Substitutions in a minibinder against the putative monooxygenase GME11364

A loop proline was the most distinctive residue of the site on the target, the putative monooxygenase GME11364. The starting 71-residue minibinder surrounded it with side chains from its first strand and its helix, and also touched a neighbouring target strand and helix.

Target sequence: MAAKPTPSVSVHIRLTVDPNKINEFLEISRPMFDAVTAEPLNTFFEMYRDDKTPGVFKLVENWDADIDYMMNVQVKKEYYTPYHTALREILLKPHEVELYSRMPGNEWAKLDVKRYVDQE

Starting binder sequence: SKKLTHTVRINVEGYTFTYEVSYDKDTDEVTKSLKVEKTGETDTDKDELAEILKDYFENEGEYVEKFLKKR

Here is the predicted structure of the unmutated complex.
């Protein structure tokens, strides 16, 4: 029996930020990150840094949404405007974007939830 | 002539869209191109998917153009 496929898009973004402006980058990113993670259809959002190249970050976002929703509803939300406006001034090159789908089911995924709930 | 080039790649629903923006610093010319390749099995119509992505690529082209001209 085949379960009805859940729409899925994984958005992978590479940002190359001026390494002298990393604190500014984190400050402008906070409102965007909070708004995105509050979206009911956002199922994962994490930021990674490149230890060998200061200023390089990766964002990985998973969504229970299809490409049409992502491109014609989600990315057009107004809270992105101040983020992209400020980000443009501190990037060393344009953001780089790739889209993928999650593999069906959870056969190729593992999440240890306890590792994501550590206290300050 | 010197050209600055940036490429956006969208792999989705059995297609790969490659959108390239180039700026020639010597001539001040901007070129934008979109290449679409079928890269997997799909029931999705190429032209319908391209329409879904249309606004995204237009906006990306404007941002990238401005970025490349500043460098």
């Amino acid at each position: 029996m085949a379960a009805k496929p859940t729409p899925s898009v994984s958005v992978h973004i590479r940002l190359t930020v001026d390494p002298n402006k990393i604190n500014e980058f984190l400050e402008i990113s906070r409102p965007m990150f909070d708004a995105v993670t509050a979206e009911p259809l956002n199922t994962f959002f994490e930021m990674y840094r490149d230890d060998k190249t200061p200023g390089v970050f990766k964002l990985v976002e998973n969504w229970d949404a299809d490409i049409d929703y992502m491109m014609n509803v989600q990315v057009k939300k107004e809270y992105y405007t101040p983020y992209h406006t400020a980000l443009r001034e501190i990037l060393l090159k344009p953001h780089e974007v790739e889209l993928y789908s999650r593999m069906p089911g959870n056969e190729w995924a593992k999440l240890d939830v306890k590792r994501y709930v550590d206290q300050e | 002539s010197k050209k600055l080039t940036h490429t956006v790649r969208i792999n989705v629903e059995g297609y790969t869209f490659t959108y390239e923006v180039s700026y020639d610093k010597d001539t001040d010319e901007v070129t934008k191109s979109l290449k679409v390749e079928k890269t997997g099995e799909t029931d999705t119509d190429k032209d319908e998917l391209a329409e879904i992505l249309k606004d995204y690529f237009e906006n990306e082209g404007e941002y990238v153009e401005k970025f490349l001209k500043k460098r």

All structures and binding outcomes described here came from computation, not measurement. Each design was made from, and compared with, the best binder up to that point, called the parent. Substitutions always refer to the binder.

(1) The helix substitution p.Phe67Val left predicted affinity about the same. Phenylalanine had rested on target Leu91, Leu92, Lys93 and Pro94; valine lost both leucines but reached Arg88, while binder Tyr63 gained contacts with target His84 and Arg88. These gains may have offset the smaller side chain. The parent was kept.

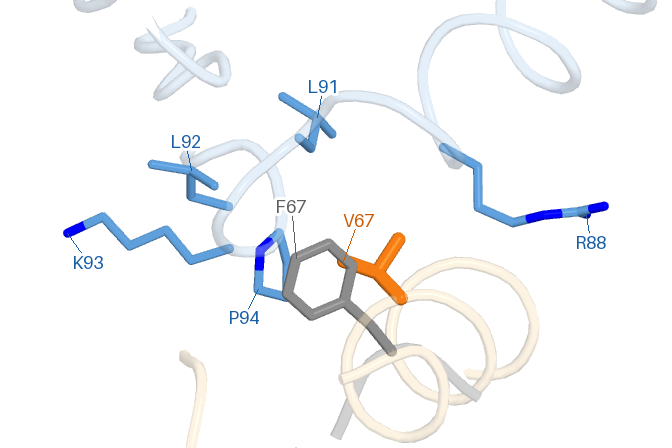
The p.Phe67Val site, with the old side chain gray, the new one orange and target Arg88 and Leu91 to Pro94 blue. Here and below, any dashes link polar atoms that lie close in one sampled model; the discussion ignores those that don't recur across predictions.

(2) At the same position, p.Phe67Glu was predicted to bind more weakly. No reliable pose emerged, plausibly because a carboxylate was poorly suited to the largely nonpolar loop surface that the ring had covered.

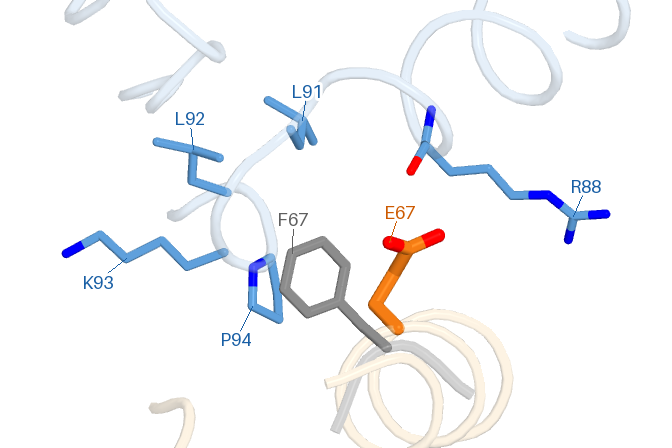
Substitution p.Phe67Glu beside target Arg88 and Leu91 to Pro94.

(3) In the first strand, p.Val12Glu was level with the parent by the score. Valine had only grazed target Ile67, whereas glutamate lay against it and hydrogen-bonded to Ser101. Binder Arg9 also gained a backbone bond to target Leu99, yet the additions brought no evident benefit.

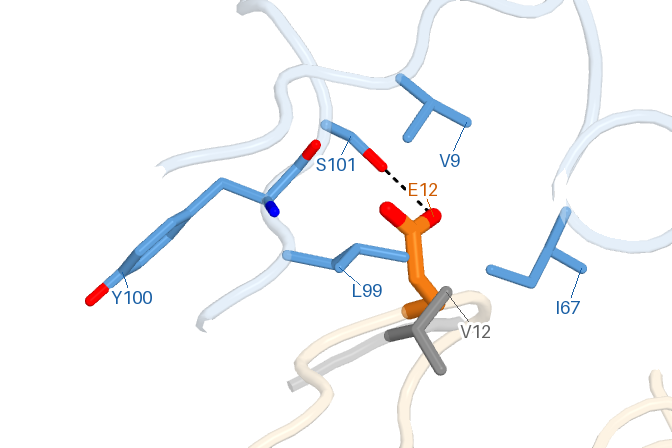
Substitution p.Val12Glu near target Ile67, Leu99 and Ser101.

(4) The strand substitution p.His6Leu was expected to leave affinity essentially unchanged. Leucine stayed on target Pro94 but could not keep histidine's hydrogen bond to the His95 backbone. New strand contacts with target Val97 and Leu99 perhaps compensated.

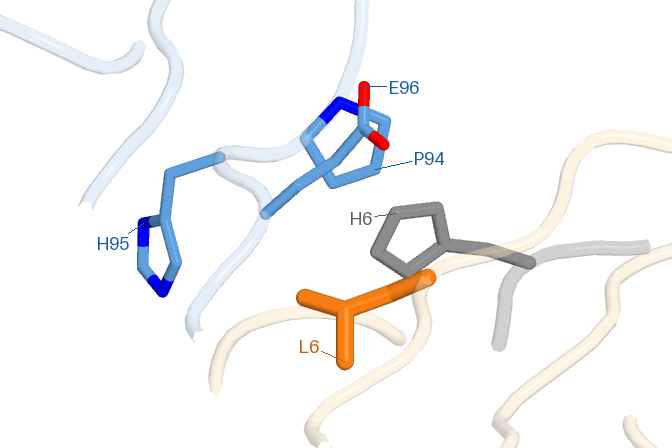
Substitution p.His6Leu with target Pro94, His95 and Glu96.

(5) The helix design p.Tyr56Met + p.Phe67Arg was predicted to bind far worse. The two rings had covered target Met71 and the Pro94 loop, respectively, and without them the binder could not be placed with confidence. Neither substitution could be blamed alone.

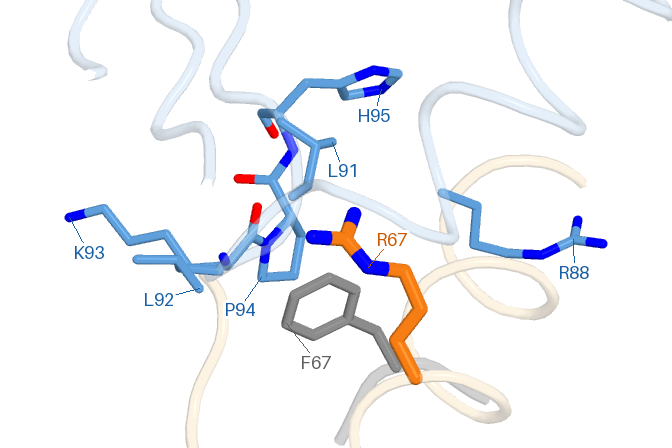
Substitution p.Phe67Arg, overlaid on the parent's pose, near target Arg88 and Leu91 to His95.

(6) Midway along the helix, p.Glu60Leu was expected to reduce affinity. Glutamate had hydrogen-bonded to target His95, and the leucine design had no dependable pose. Losing a polar partner for that histidine was a likely cause.

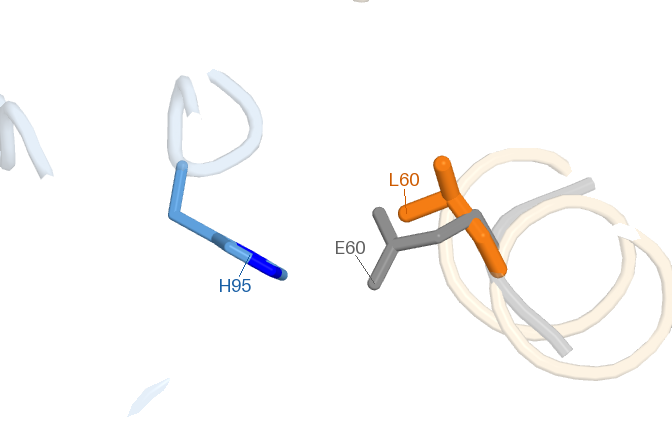
Substitution p.Glu60Leu beside target His95.

(7) With p.Val64Ala in the helix, the binder was predicted to bind more tightly. Valine had touched target Pro94, while alanine made no lasting contact. However, binder His6 now rested on target His95, and binder Arg9 and Asn11 hydrogen-bonded to the target Leu99 backbone. Less bulk may have let the strand settle closer. This design became the parent.

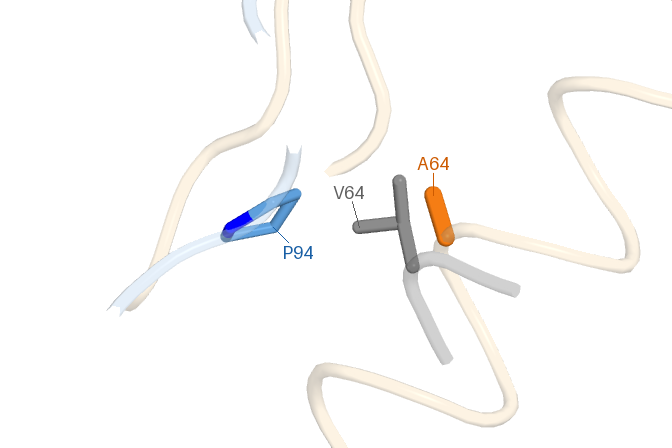
Substitution p.Val64Ala beside target Pro94.

(8) The combination p.Asn11Thr + p.Gly40Ser was inferior by the score. In the strand, threonine preserved backbone pairing with target Leu99 but lost asparagine's additional bond to it and its contact with Tyr100. Binder His6 and Tyr63 each lost a contact with target His95. Loop position 40 made no steady contact in either form, although an indirect effect remained possible.

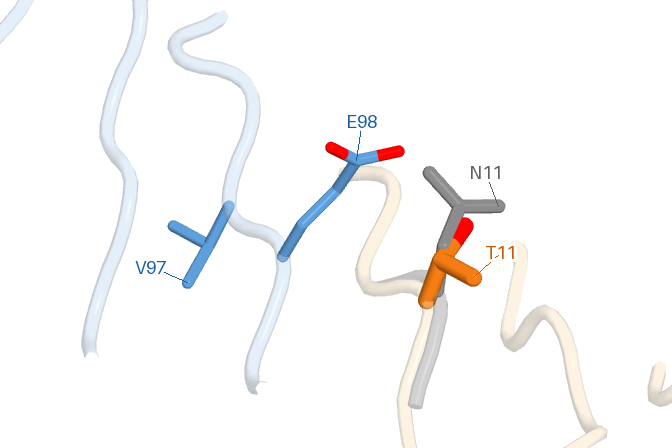
Substitution p.Asn11Thr near target Val97 and Glu98, with the parent overlaid on the new pose.

(9) For p.Val8Trp + p.Phe67Ile, weaker binding was predicted. Isoleucine retained the ring's partners in this parent, target Arg88, Leu91, Lys93 and Pro94. Tryptophan, like valine, merely brushed the target strand, and binder Arg9 lost its backbone bonds to target Val97 and Leu99. Disturbed strand pairing was a plausible cause, though neither substitution was isolated.

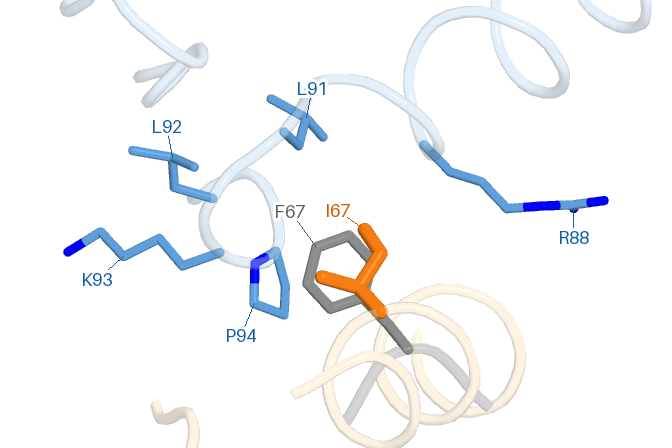
Substitution p.Phe67Ile with target Arg88 and Leu91 to Pro94.

(10) The strand design p.His6Asn was superior by the score and became the parent. Asparagine remained against target Pro94 but gave up histidine's contacts with His95, and a salt bridge between binder Lys70 and target Glu89 disappeared. These losses did not explain the improvement.

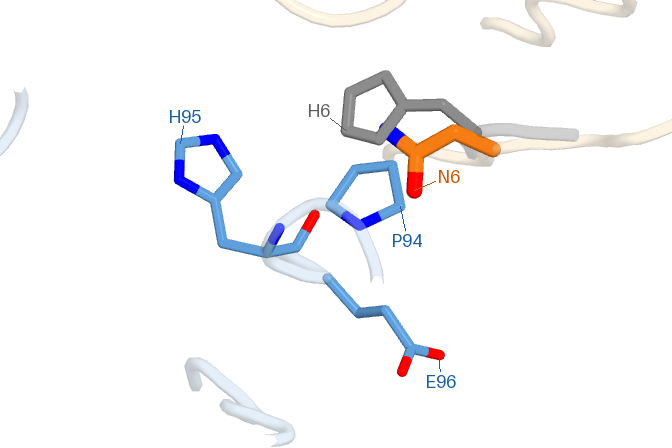
Substitution p.His6Asn with target Pro94, His95 and Glu96.

(11) Together, p.Ile52His + p.Leu53Lys were expected to reduce affinity greatly. The original helix residues had covered target Ile67, Asp68 and Met71, with a backbone hydrogen bond from position 52 to target Asn72. No convincing pose remained, suggesting that this patch needed nonpolar partners at one or both positions.

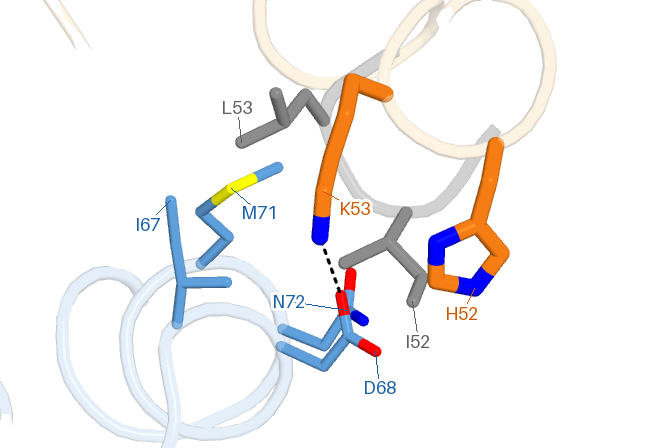
Substitutions p.Ile52His + p.Leu53Lys facing target Ile67, Asp68, Met71 and Asn72.

(12) The design p.Thr7Trp + p.Tyr56Ala was markedly inferior by the score. Tryptophan lay on target Glu96 and Glu98, along a strand that threonine had scarcely reached. Alanine still touched target Met71, but binder Leu53 no longer did, and binder Ile52 lost its bond to target Asn72. Removing the ring may have loosened the helix contact, although tryptophan could also have contributed.

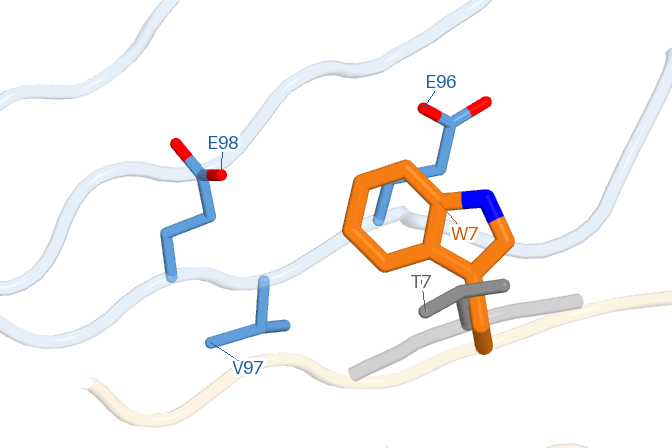
Substitution p.Thr7Trp with target Glu96, Val97 and Glu98.

(13) With p.Val8Leu + p.Phe67Asn, the binder was predicted to bind much more weakly. Valine had rested on target Val97 and phenylalanine on Leu91 to Pro94; the new placement was uncertain. A polar residue at position 67 probably suited the loop poorly, but its effect could not be separated from that of leucine.

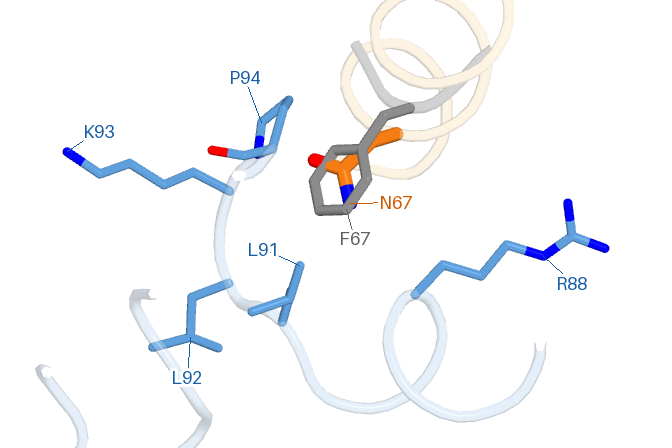
Substitution p.Phe67Asn beside target Arg88 and Leu91 to Pro94.

(14) The single strand substitution p.Thr7Tyr was predicted to bind worse. Both side chains only skimmed target Glu96 and Val97, so the contacts offered no explanation.

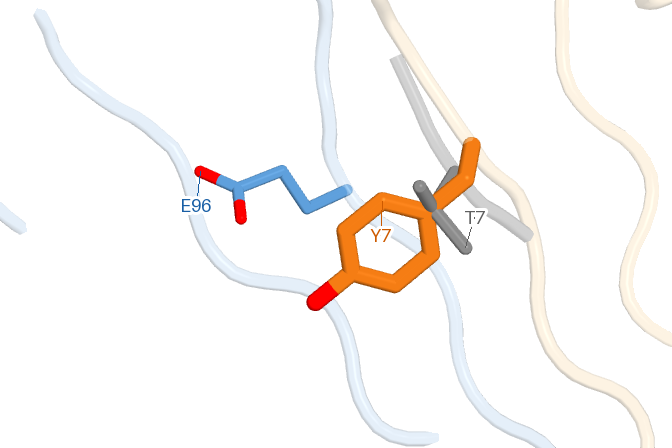
Substitution p.Thr7Tyr near target Glu96.

(15) In the helix, p.Tyr56Val was expected to reduce affinity sharply. Tyrosine had lain against target Met71, and valine yielded no trustworthy pose. Aromatic rings pack well against methionine, and a need for this broad contact would also fit the designs carrying methionine or alanine here.

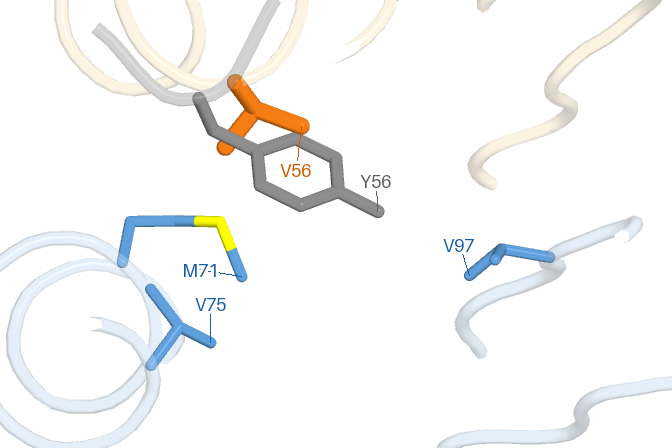
Substitution p.Tyr56Val with target Met71, Val75 and Val97.

(16) The pair p.Asn11Ser + p.Leu68Tyr was predicted to bind better and was carried forward. In the strand, serine kept backbone bonds to target Leu99 and Ser101 but lost asparagine's other contacts; in the helix, tyrosine replaced leucine against target Pro94. Binder Asn6 gained a bond to the target His95 backbone as binder Tyr63 lost one, and binder Ile52 exchanged its bond to target Asn72 for contact with Met71. Neither substitution could be credited separately.

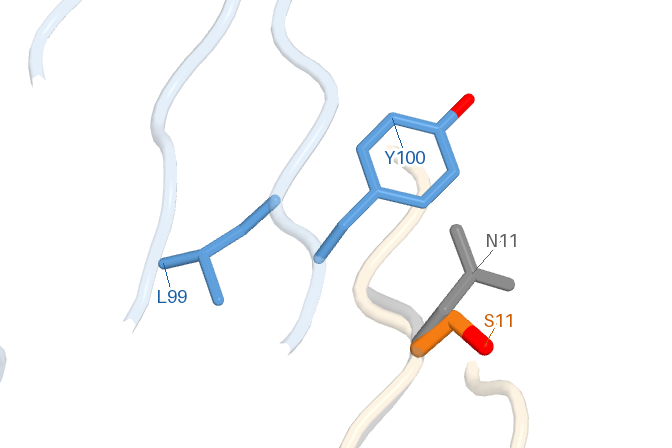
Substitution p.Asn11Ser beside target Leu99 and Tyr100.

(17) The helix design p.Tyr63His was inferior to the new parent by the score. Tyrosine had covered target Pro94 and His95, whereas histidine held no stable contact, and binder Asn6 lost its bond to target His95. The smaller ring apparently fell short of the loop.

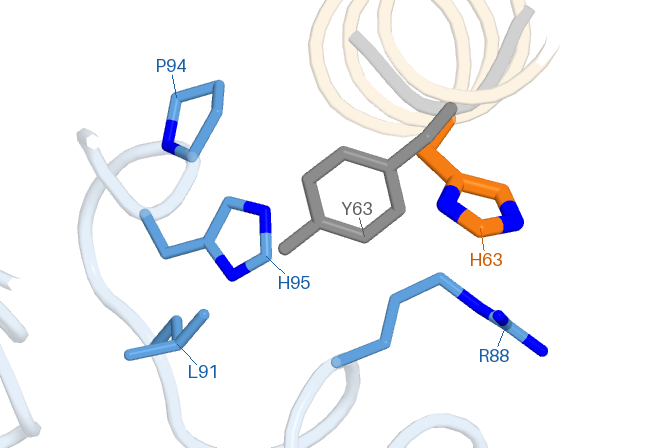
Substitution p.Tyr63His with target Arg88, Leu91, Pro94 and His95.

(18) For p.Val8Ile in the strand, predicted binding was much the same, and the parent was retained. Both branched side chains lay on target Val97, so the extra carbon seemed to add little, although binder Ala64 now reached target Pro94.

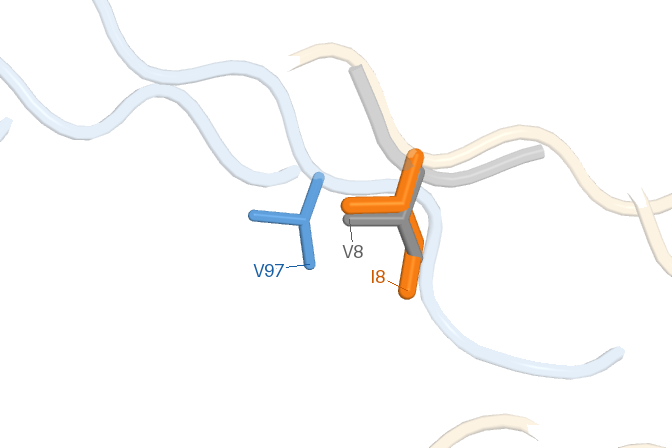
Substitution p.Val8Ile beside target Val97.

(19) The helix substitution p.Lys66Gln was neutral by the score and was not adopted. Either residue made only glancing contact with target Arg88, suggesting that charge mattered little here. Binder Tyr63 regained its bond to the target His95 backbone without evident benefit.

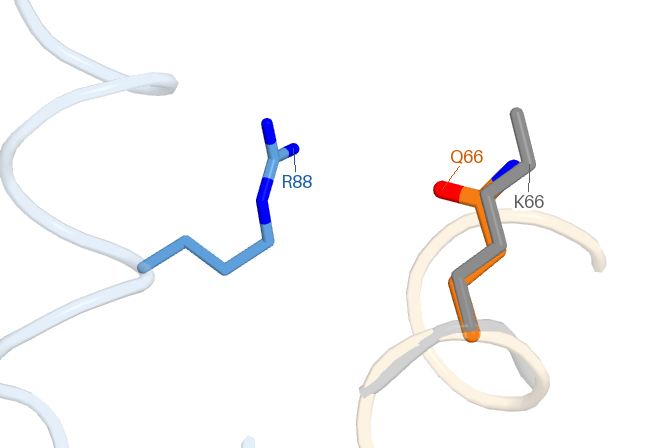
Substitution p.Lys66Gln near target Arg88.

The best binder overall was design 16, carrying p.His6Asn + p.Asn11Ser + p.Val64Ala + p.Leu68Tyr. It had a confidently modelled interface and was predicted to bind far better than the starting binder.

Final binder sequence: SKKLTNTVRISVEGYTFTYEVSYDKDTDEVTKSLKVEKTGETDTDKDELAEILKDYFENEGEYAEKFYKKR

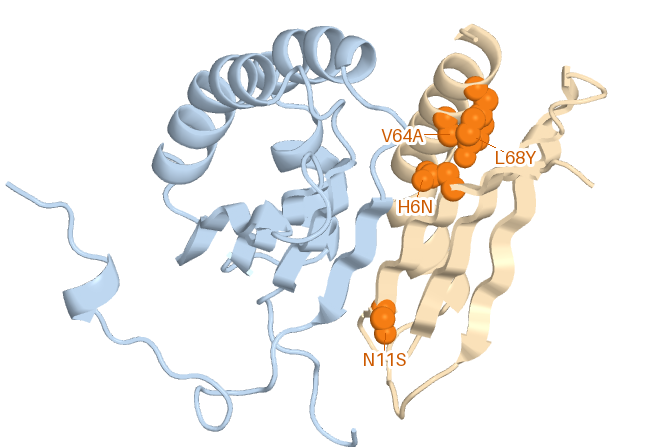
The whole final complex, with the target pale blue, the binder pale orange and side chains differing from the start as orange spheres.

The predictions favored a binder that paired its backbone, at positions 9 and 11, with target Val97, Leu99 and Ser101, supported by nonpolar side chains at positions 8 and 10. Against target Ile67 and Met71, they favored aliphatic residues at binder positions 52 and 53 and, most clearly, tyrosine at 56. Around target Pro94, the preferred binder placed rings at 63, 67 and 68, a small residue at 64 and asparagine at 6, although valine was tolerated at 67. Binder Glu60 supplied a polar partner for target His95.

The changes to avoid, according to the predictions, were shrinking binder Tyr56 or Tyr63, making position 60 nonpolar, placing a bulky ring at 7, and introducing polar or charged residues at 67 or at 52 and 53 together.